# Fitting a minibinder to a death-on-curing toxin from Enterococcus faecium

The chemical problem at this site is that greasy and charged surfaces sit side by side. The target, a type II toxin-antitoxin system death-on-curing family toxin from Enterococcus faecium, presents helices rich in leucine, valine and aromatic residues, bordered by lysines and arginines. A binder has to cover the hydrocarbon without stranding those charges away from water. All structures and outcomes here are computed, with each effect judged by comparing predicted interfaces and nothing measured.

Target: MRYLSTKEIIKINAKVILRHSPGEMIGVKDANALDMAVKQPSQAVFNQELYPEVYEKAAILAINLAKKHPFHNGNKRTALVAMLLFLQWIVGNSGLELVDWFFIYFSLHNIYYTK

Starting binder: DWEGYPVDKNKAIDTLEFTADVYRDLPGESEETEKVVDEILSEENIKALLKLLKRAKSMGIDFDKDD

Predicted starting complex, target first:
Amino acid sequence: MRYLSTKEIIKINAKVILRHSPGEMIGVKDANALDMAVKQPSQAVFNQELYPEVYEKAAILAINLAKKHPFHNGNKRTALVAMLLFLQWIVGNSGLELVDWFFIYFSLHNIYYTK
Amino acid sequence: DWEGYPVDKNKAIDTLEFTADVYRDLPGESEETEKVVDEILSEENIKALLKLLKRAKSMGIDFDKDD
């Protein structure tokens, strides 16, 4: 399993800002939120992963980056790019099934958070 | 227009091209980097990302809109 590191996600954020909103502040606003976002996809309790499926791991990474705002700017775009890289490394050129499962998982979590 | 990131095919292609550029720069890339880049830019990924962005936006999560 290839997980993204904190350093890699910070680099992604810097690249996102430079491409899409140059001049905005780059970097970490909430280091604890970033640490949690990086570690949650691999989190396990009693030797059982909380997110055993690849699309679950991708979704929880993206949700935490987009909703917890670990960066000053570019949190949603950073979340999208990080998720896409994670999926590409693990499943490569996956079909629509994995995208649909990710979207279903993301929708269930979004329902609880948008209220 | 801060919503200048419409959910359309050209936007999905641009996002995947950016993702591929990021992949080339990350530590630990393999000697097969261009094969991975070609996979990232596949027609299947373009269609899948377009579908994902449209559905996320309809659910209130706009990956193109920031903070």

Mutations are always in the 67-residue binder. Each mutant is built on and compared with the parent sequence, meaning the best design up to that point.

## The C-terminal loop and the end of helix 3

F63Y adds a hydroxyl to a loop phenylalanine that rests against target K76 and L80. Predicted affinity decreases. The tyrosine keeps the same neighbours, so the contacts don't explain the loss, though the hydroxyl may be giving up water without finding a partner.

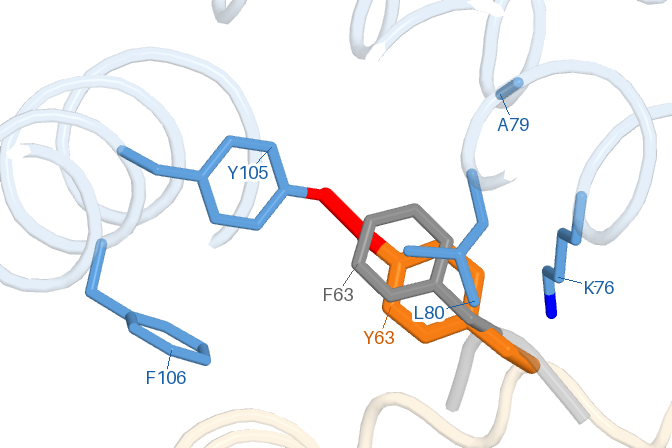
F63Y near target K76, L80 and F106, with the old side chain gray, the new one orange and target residues blue. Only one of the repeated predictions is pictured each time, with dashes for its possible hydrogen bonds; the text follows the consensus of the predictions, so the two can differ.

The next mutant combines F63Y with I61K, replacing a loop isoleucine that touches target K67 and F106. The modelled interface deteriorates sharply, and the binder cannot be placed reliably. A lysine beside K67 could bring repulsion as well as lost hydrophobic contact, but I61K is not tested alone.

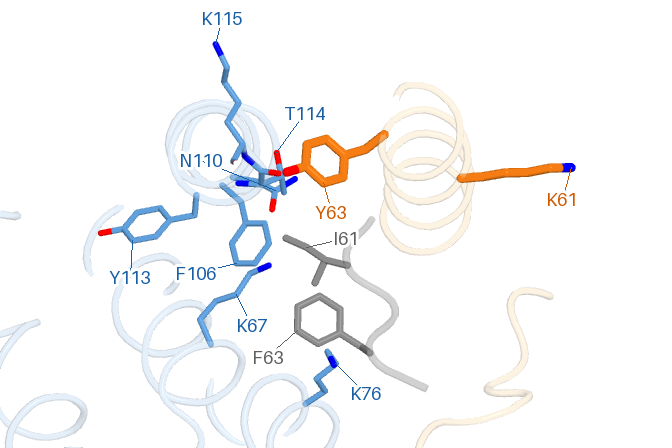
I61K and F63Y, laid onto the parent's pose, near target K67, K76 and F106.

A56Y enlarges a helix 3 alanine that lies against target F103. The mutant is a poorer predicted binder. Its pose is uncertain, so crowding by the new ring is only a plausible guess.

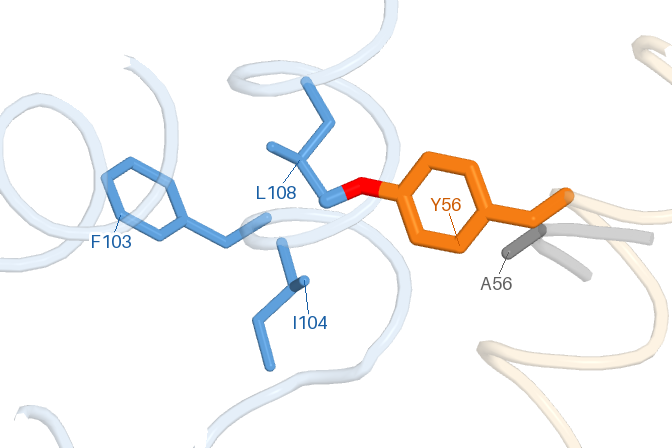
A56Y with target F103, I104 and L108.

D66E lengthens a loop aspartate that forms a salt bridge with target R77. Predicted affinity is essentially unchanged. The glutamate only grazes G74 and R77, suggesting that this bridge contributes little.

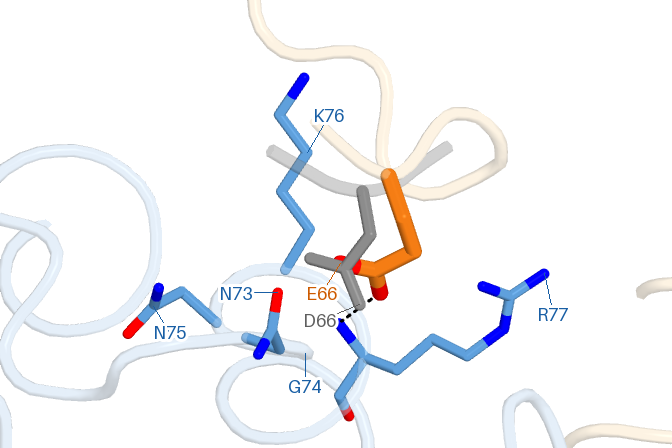
D66E with target G74, N75 and R77.

## Helix 1 and the loop contacts

F18W, D62K and F63M come together. In helix 1, F18 nestles among target K15, V16, R19 and V81; in the loop, D62 skims K76 and F63 touches K76 and L80. Predicted affinity decreases steeply. No dependable pose emerges, and an oversized indole, a reversed charge or the missing loop ring could each be responsible.

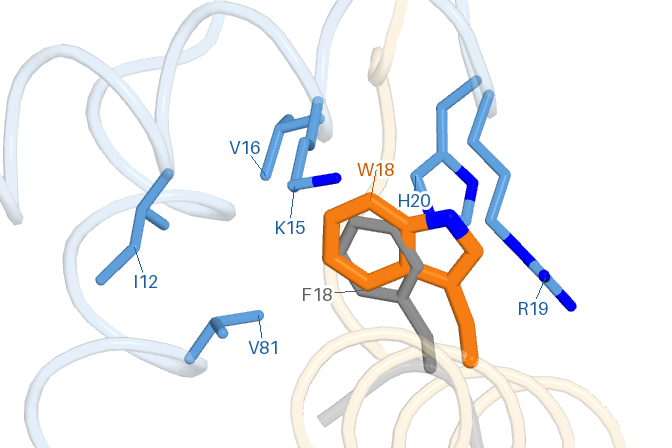
F18W, laid onto the parent's pose, among target K15, V16, R19 and V81.

V22S and Y23S arrive with D62E in the loop. V22 contacts target K15 and L85, Y23 covers L85 and W89, and D62 is marginal at K76. This is a much poorer predicted binder, with no trustworthy placement. Serines probably leave the hydrophobic patch uncovered, although the mutations cannot be separated.

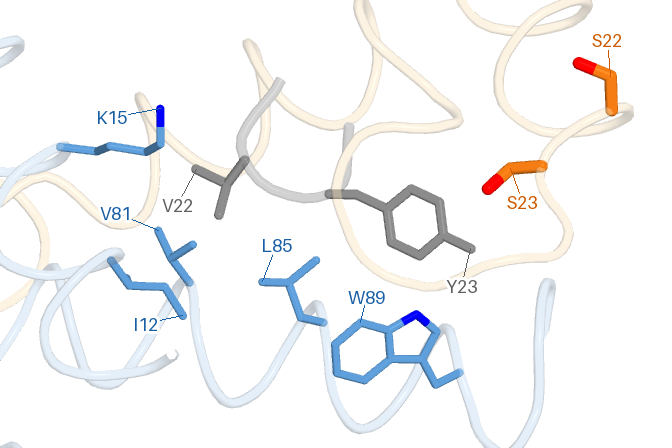
V22S and Y23S, laid onto the parent's pose, near target K15, L85 and W89.

P27Y replaces a proline at the end of helix 1 that only brushes target R2 and E8. The modelled interface improves, and this becomes the parent sequence. Y27 hydrogen bonds to R2 and E8 while lying against E8 and W89. A ring with a polar tip seems to suit this mixed edge, enough to outweigh lost contacts such as binder V22 with target L85 and binder L26 with target W89.

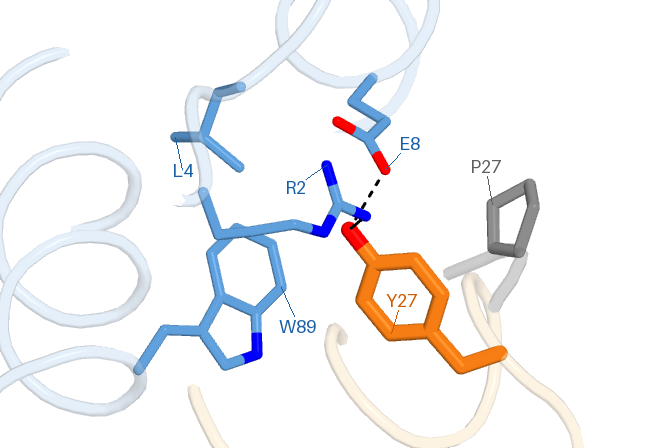
P27Y with target R2, L4, E8 and W89.

L16A and T19L in helix 1 are paired with D64N in the loop. L16 hardly reaches target L84, T19 touches L85, and D64 holds R77 by a backbone hydrogen bond and a salt bridge. The modelled interface is about level, so the parent stays. L19 spreads over V81, L84 and L85, while A16 loses touch and N64 keeps only the backbone bond. Gains and losses may cancel.

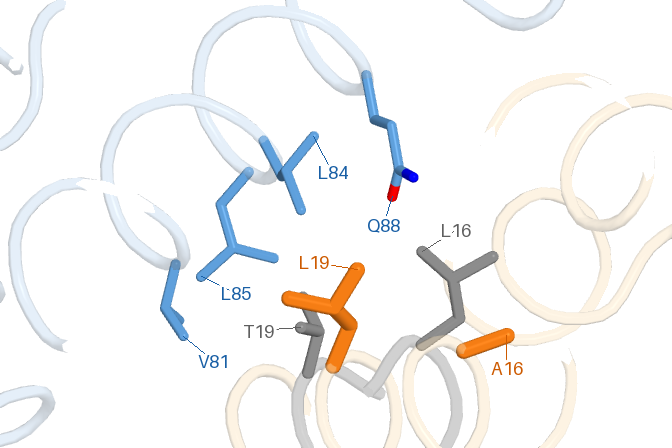
T19L and L16A with target V81, L84, L85 and Q88.

L16V, Y27W and D67N alter the faint contact with target L84, the tyrosine bonded to R2 and E8, and the terminal aspartate bonded to the backbone of G74 and N75. Predicted affinity decreases. W27 lies against R2 and L4 without the hydrogen bonds or the W89 contact, N67 only skims the target, and V16 makes no lasting contact. Lost hydrogen bonds at either site could account for it.

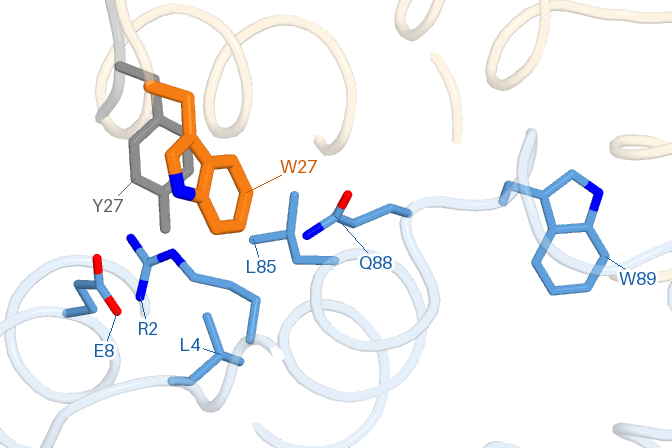
Y27W with target R2, L4, E8 and W89.

D62Y and D64W put aromatics in place of the loop aspartates, one grazing target K76 and the other bound to R77. The mutant is an equivalent predicted binder and is not kept. Y62 remains peripheral, while W64 leans on H20, R77 and L80, perhaps trading polar bonds for packing of similar worth.

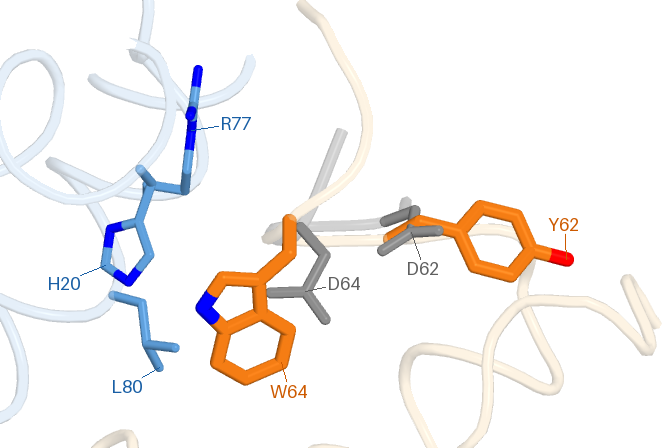
D62Y and D64W with target H20, R77 and L80.

## Helices 2 and 3 and the chain ends

I40P changes a helix 2 isoleucine that sits against target Q88. The modelled interface deteriorates badly. P40 has no stable contact and the binder shifts on the target. Proline lacks the amide hydrogen a helix needs, so distortion of the binder is a likely cause.

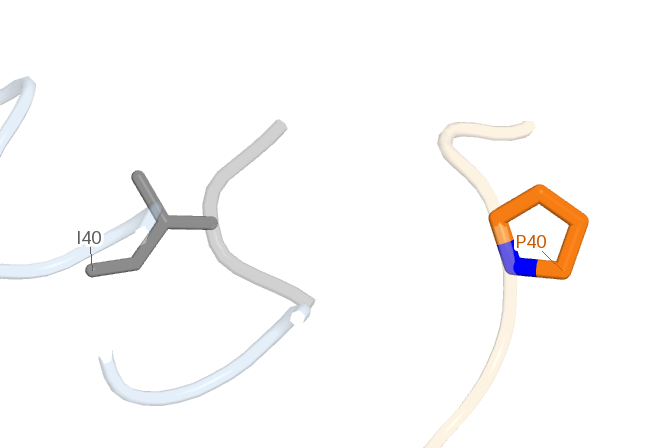
I40P, with the old binder laid onto the new pose and no target residue close enough to draw.

D1Y is combined with E44Q and L53R in helix 3. D1 is clear of the target, and in this parent E44 and L53 only graze target S94 and L80, respectively. The result is a poorer predicted binder. Y1 stays free, Q44 brushes N93, and R53 remains marginal at L80. These contacts explain little, though a charge beside that leucine may be costly.

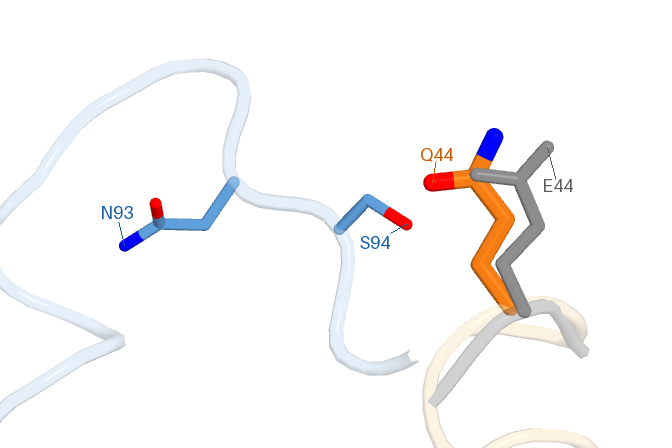
E44Q with target N93 and S94.

D67Q neutralizes the terminal side chain, which touches target G74 and hydrogen bonds to the backbone of G74 and N75. Predicted affinity holds steady, and the parent is retained. Q67 has a backbone hydrogen bond with N75, so the side-chain charge appears dispensable.

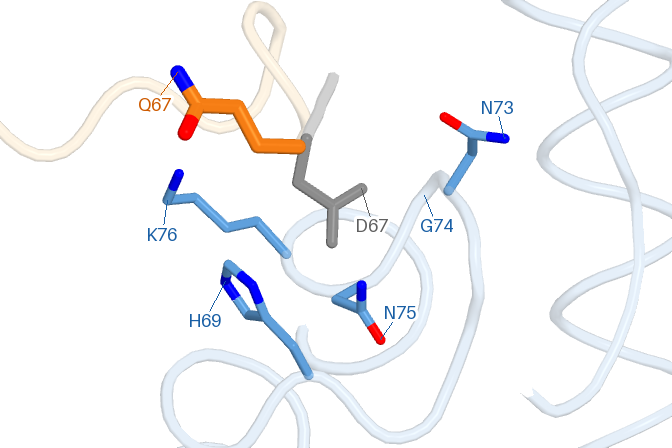
D67Q with target N73, G74 and N75.

W2F changes a residue with no regular target contact, and L52F enlarges a helix 3 leucine that meets target F102. Predicted affinity increases, and both mutations enter the parent sequence. F52 reaches L80, M83, V99, F102 and F103, while F2 stays off the interface. Fuller occupation of this hydrophobic pocket is the likelier explanation, though neither mutation is tested alone.

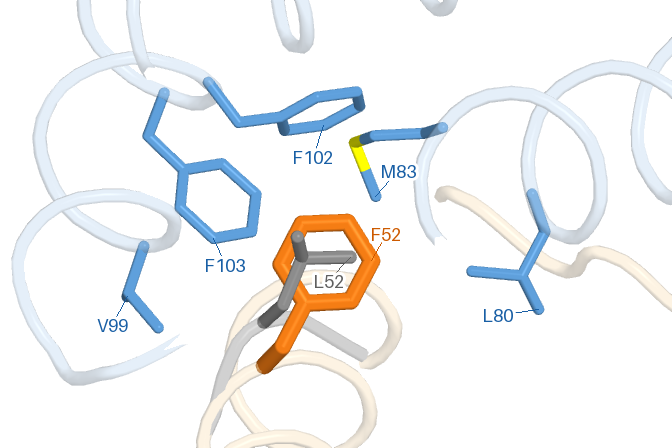
L52F among target L80, M83, V99, F102 and F103.

E17R in helix 1 and E29D in the following loop, both at positions without lasting target contact, accompany E39Y in helix 2, where the glutamate skims target Q88 and N93. The modelled interface deteriorates. Y39 lies against Q88, V91 and L98, the other two remain unengaged, and binder A56 loses target F103. The contacts give no clear reason for the decline.

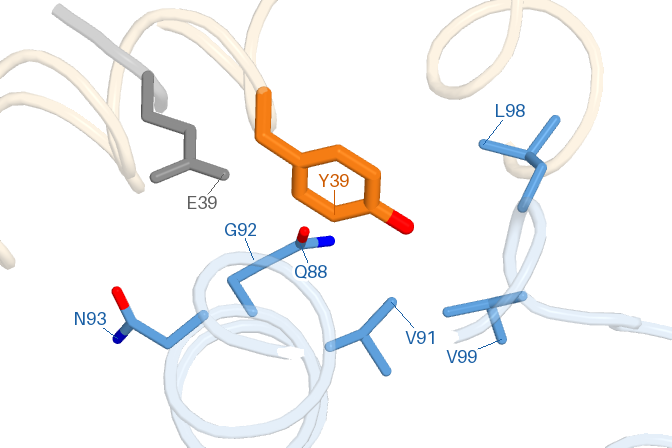
E39Y with target Q88, V91, N93 and L98.

F52S removes the ring seated among target L80, M83, V99, F102 and F103. Predicted affinity decreases drastically. Serine retains only V99 and F103, and binder R55 and M59 also let go of F103. This single mutation supports the idea that the pocket needs hydrophobic bulk.

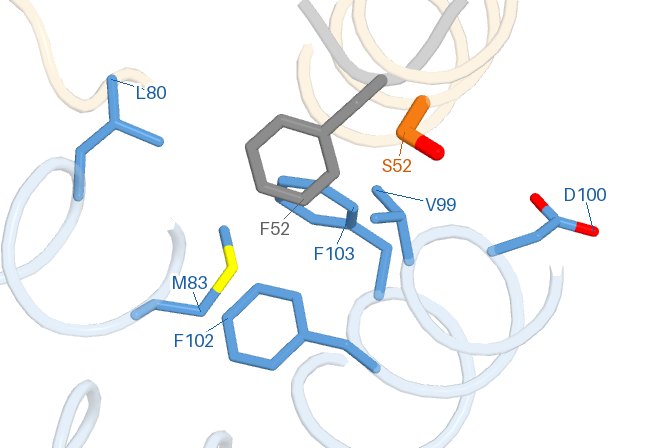
F52S with target L80, M83, V99, F102 and F103.

E39Y returns, again replacing the glutamate that skims target Q88 and N93, now with D38K in helix 2 and K57A in helix 3, where neither old residue steadily touches the target. The mutant is a better predicted binder, and all three mutations are kept. Y39 rests on Q88, while K38 and A57 stay out of contact. Since E39Y also occurs in a losing mutant, it cannot simply take the credit; its companions may act through overall charge or helix stability.

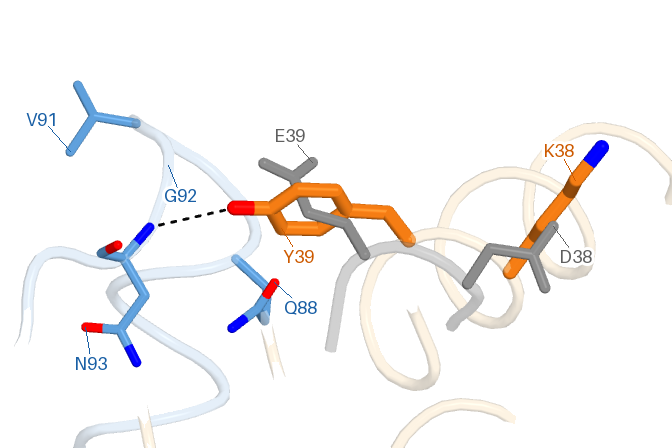
E39Y and D38K with target Q88, V91 and N93.

## The whole interface

That mutant is the best design overall. It carries W2F, P27Y, D38K, E39Y, L52F and K57A, has a confidently modelled interface, and is a far better predicted binder than the start.

Final binder: DFEGYPVDKNKAIDTLEFTADVYRDLYGESEETEKVVKYILSEENIKALLKFLKRAASMGIDFDKDD

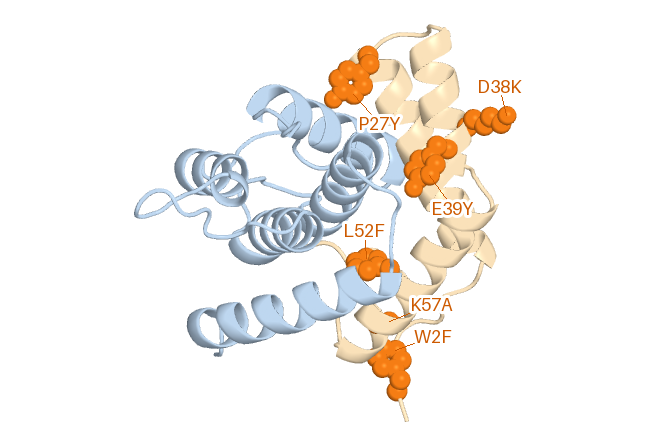
The final complex, with the target pale blue, the binder pale orange and side chains that differ from the start as orange spheres.

The predictions favor a large hydrophobic side chain at binder position 52, where the final phenylalanine meets target M83, L98, V99 and F102. Nearby, they favor keeping A56 small and I61 and F63 nonpolar. On helix 1, F18, V22 and Y23 cover the surface running from target K15 and V16 to L85 and W89, although they are only tested in combinations. Position 27 suits tyrosine, whose ring meets target W89 and whose hydroxyl can bond to E8. Binder Y39 and I40 cover target Q88, with the tyrosine's value depending on its context.

The acidic side chains at binder positions 62, 64, 66 and 67 each prove replaceable in at least one modelled mutant, but those replacements bring no gain. The predictions argue against serine at 52, proline at 40, tyrosine at 56 or 63 and, more tentatively, small polar or charged residues in place of the binder's other hydrophobic contacts.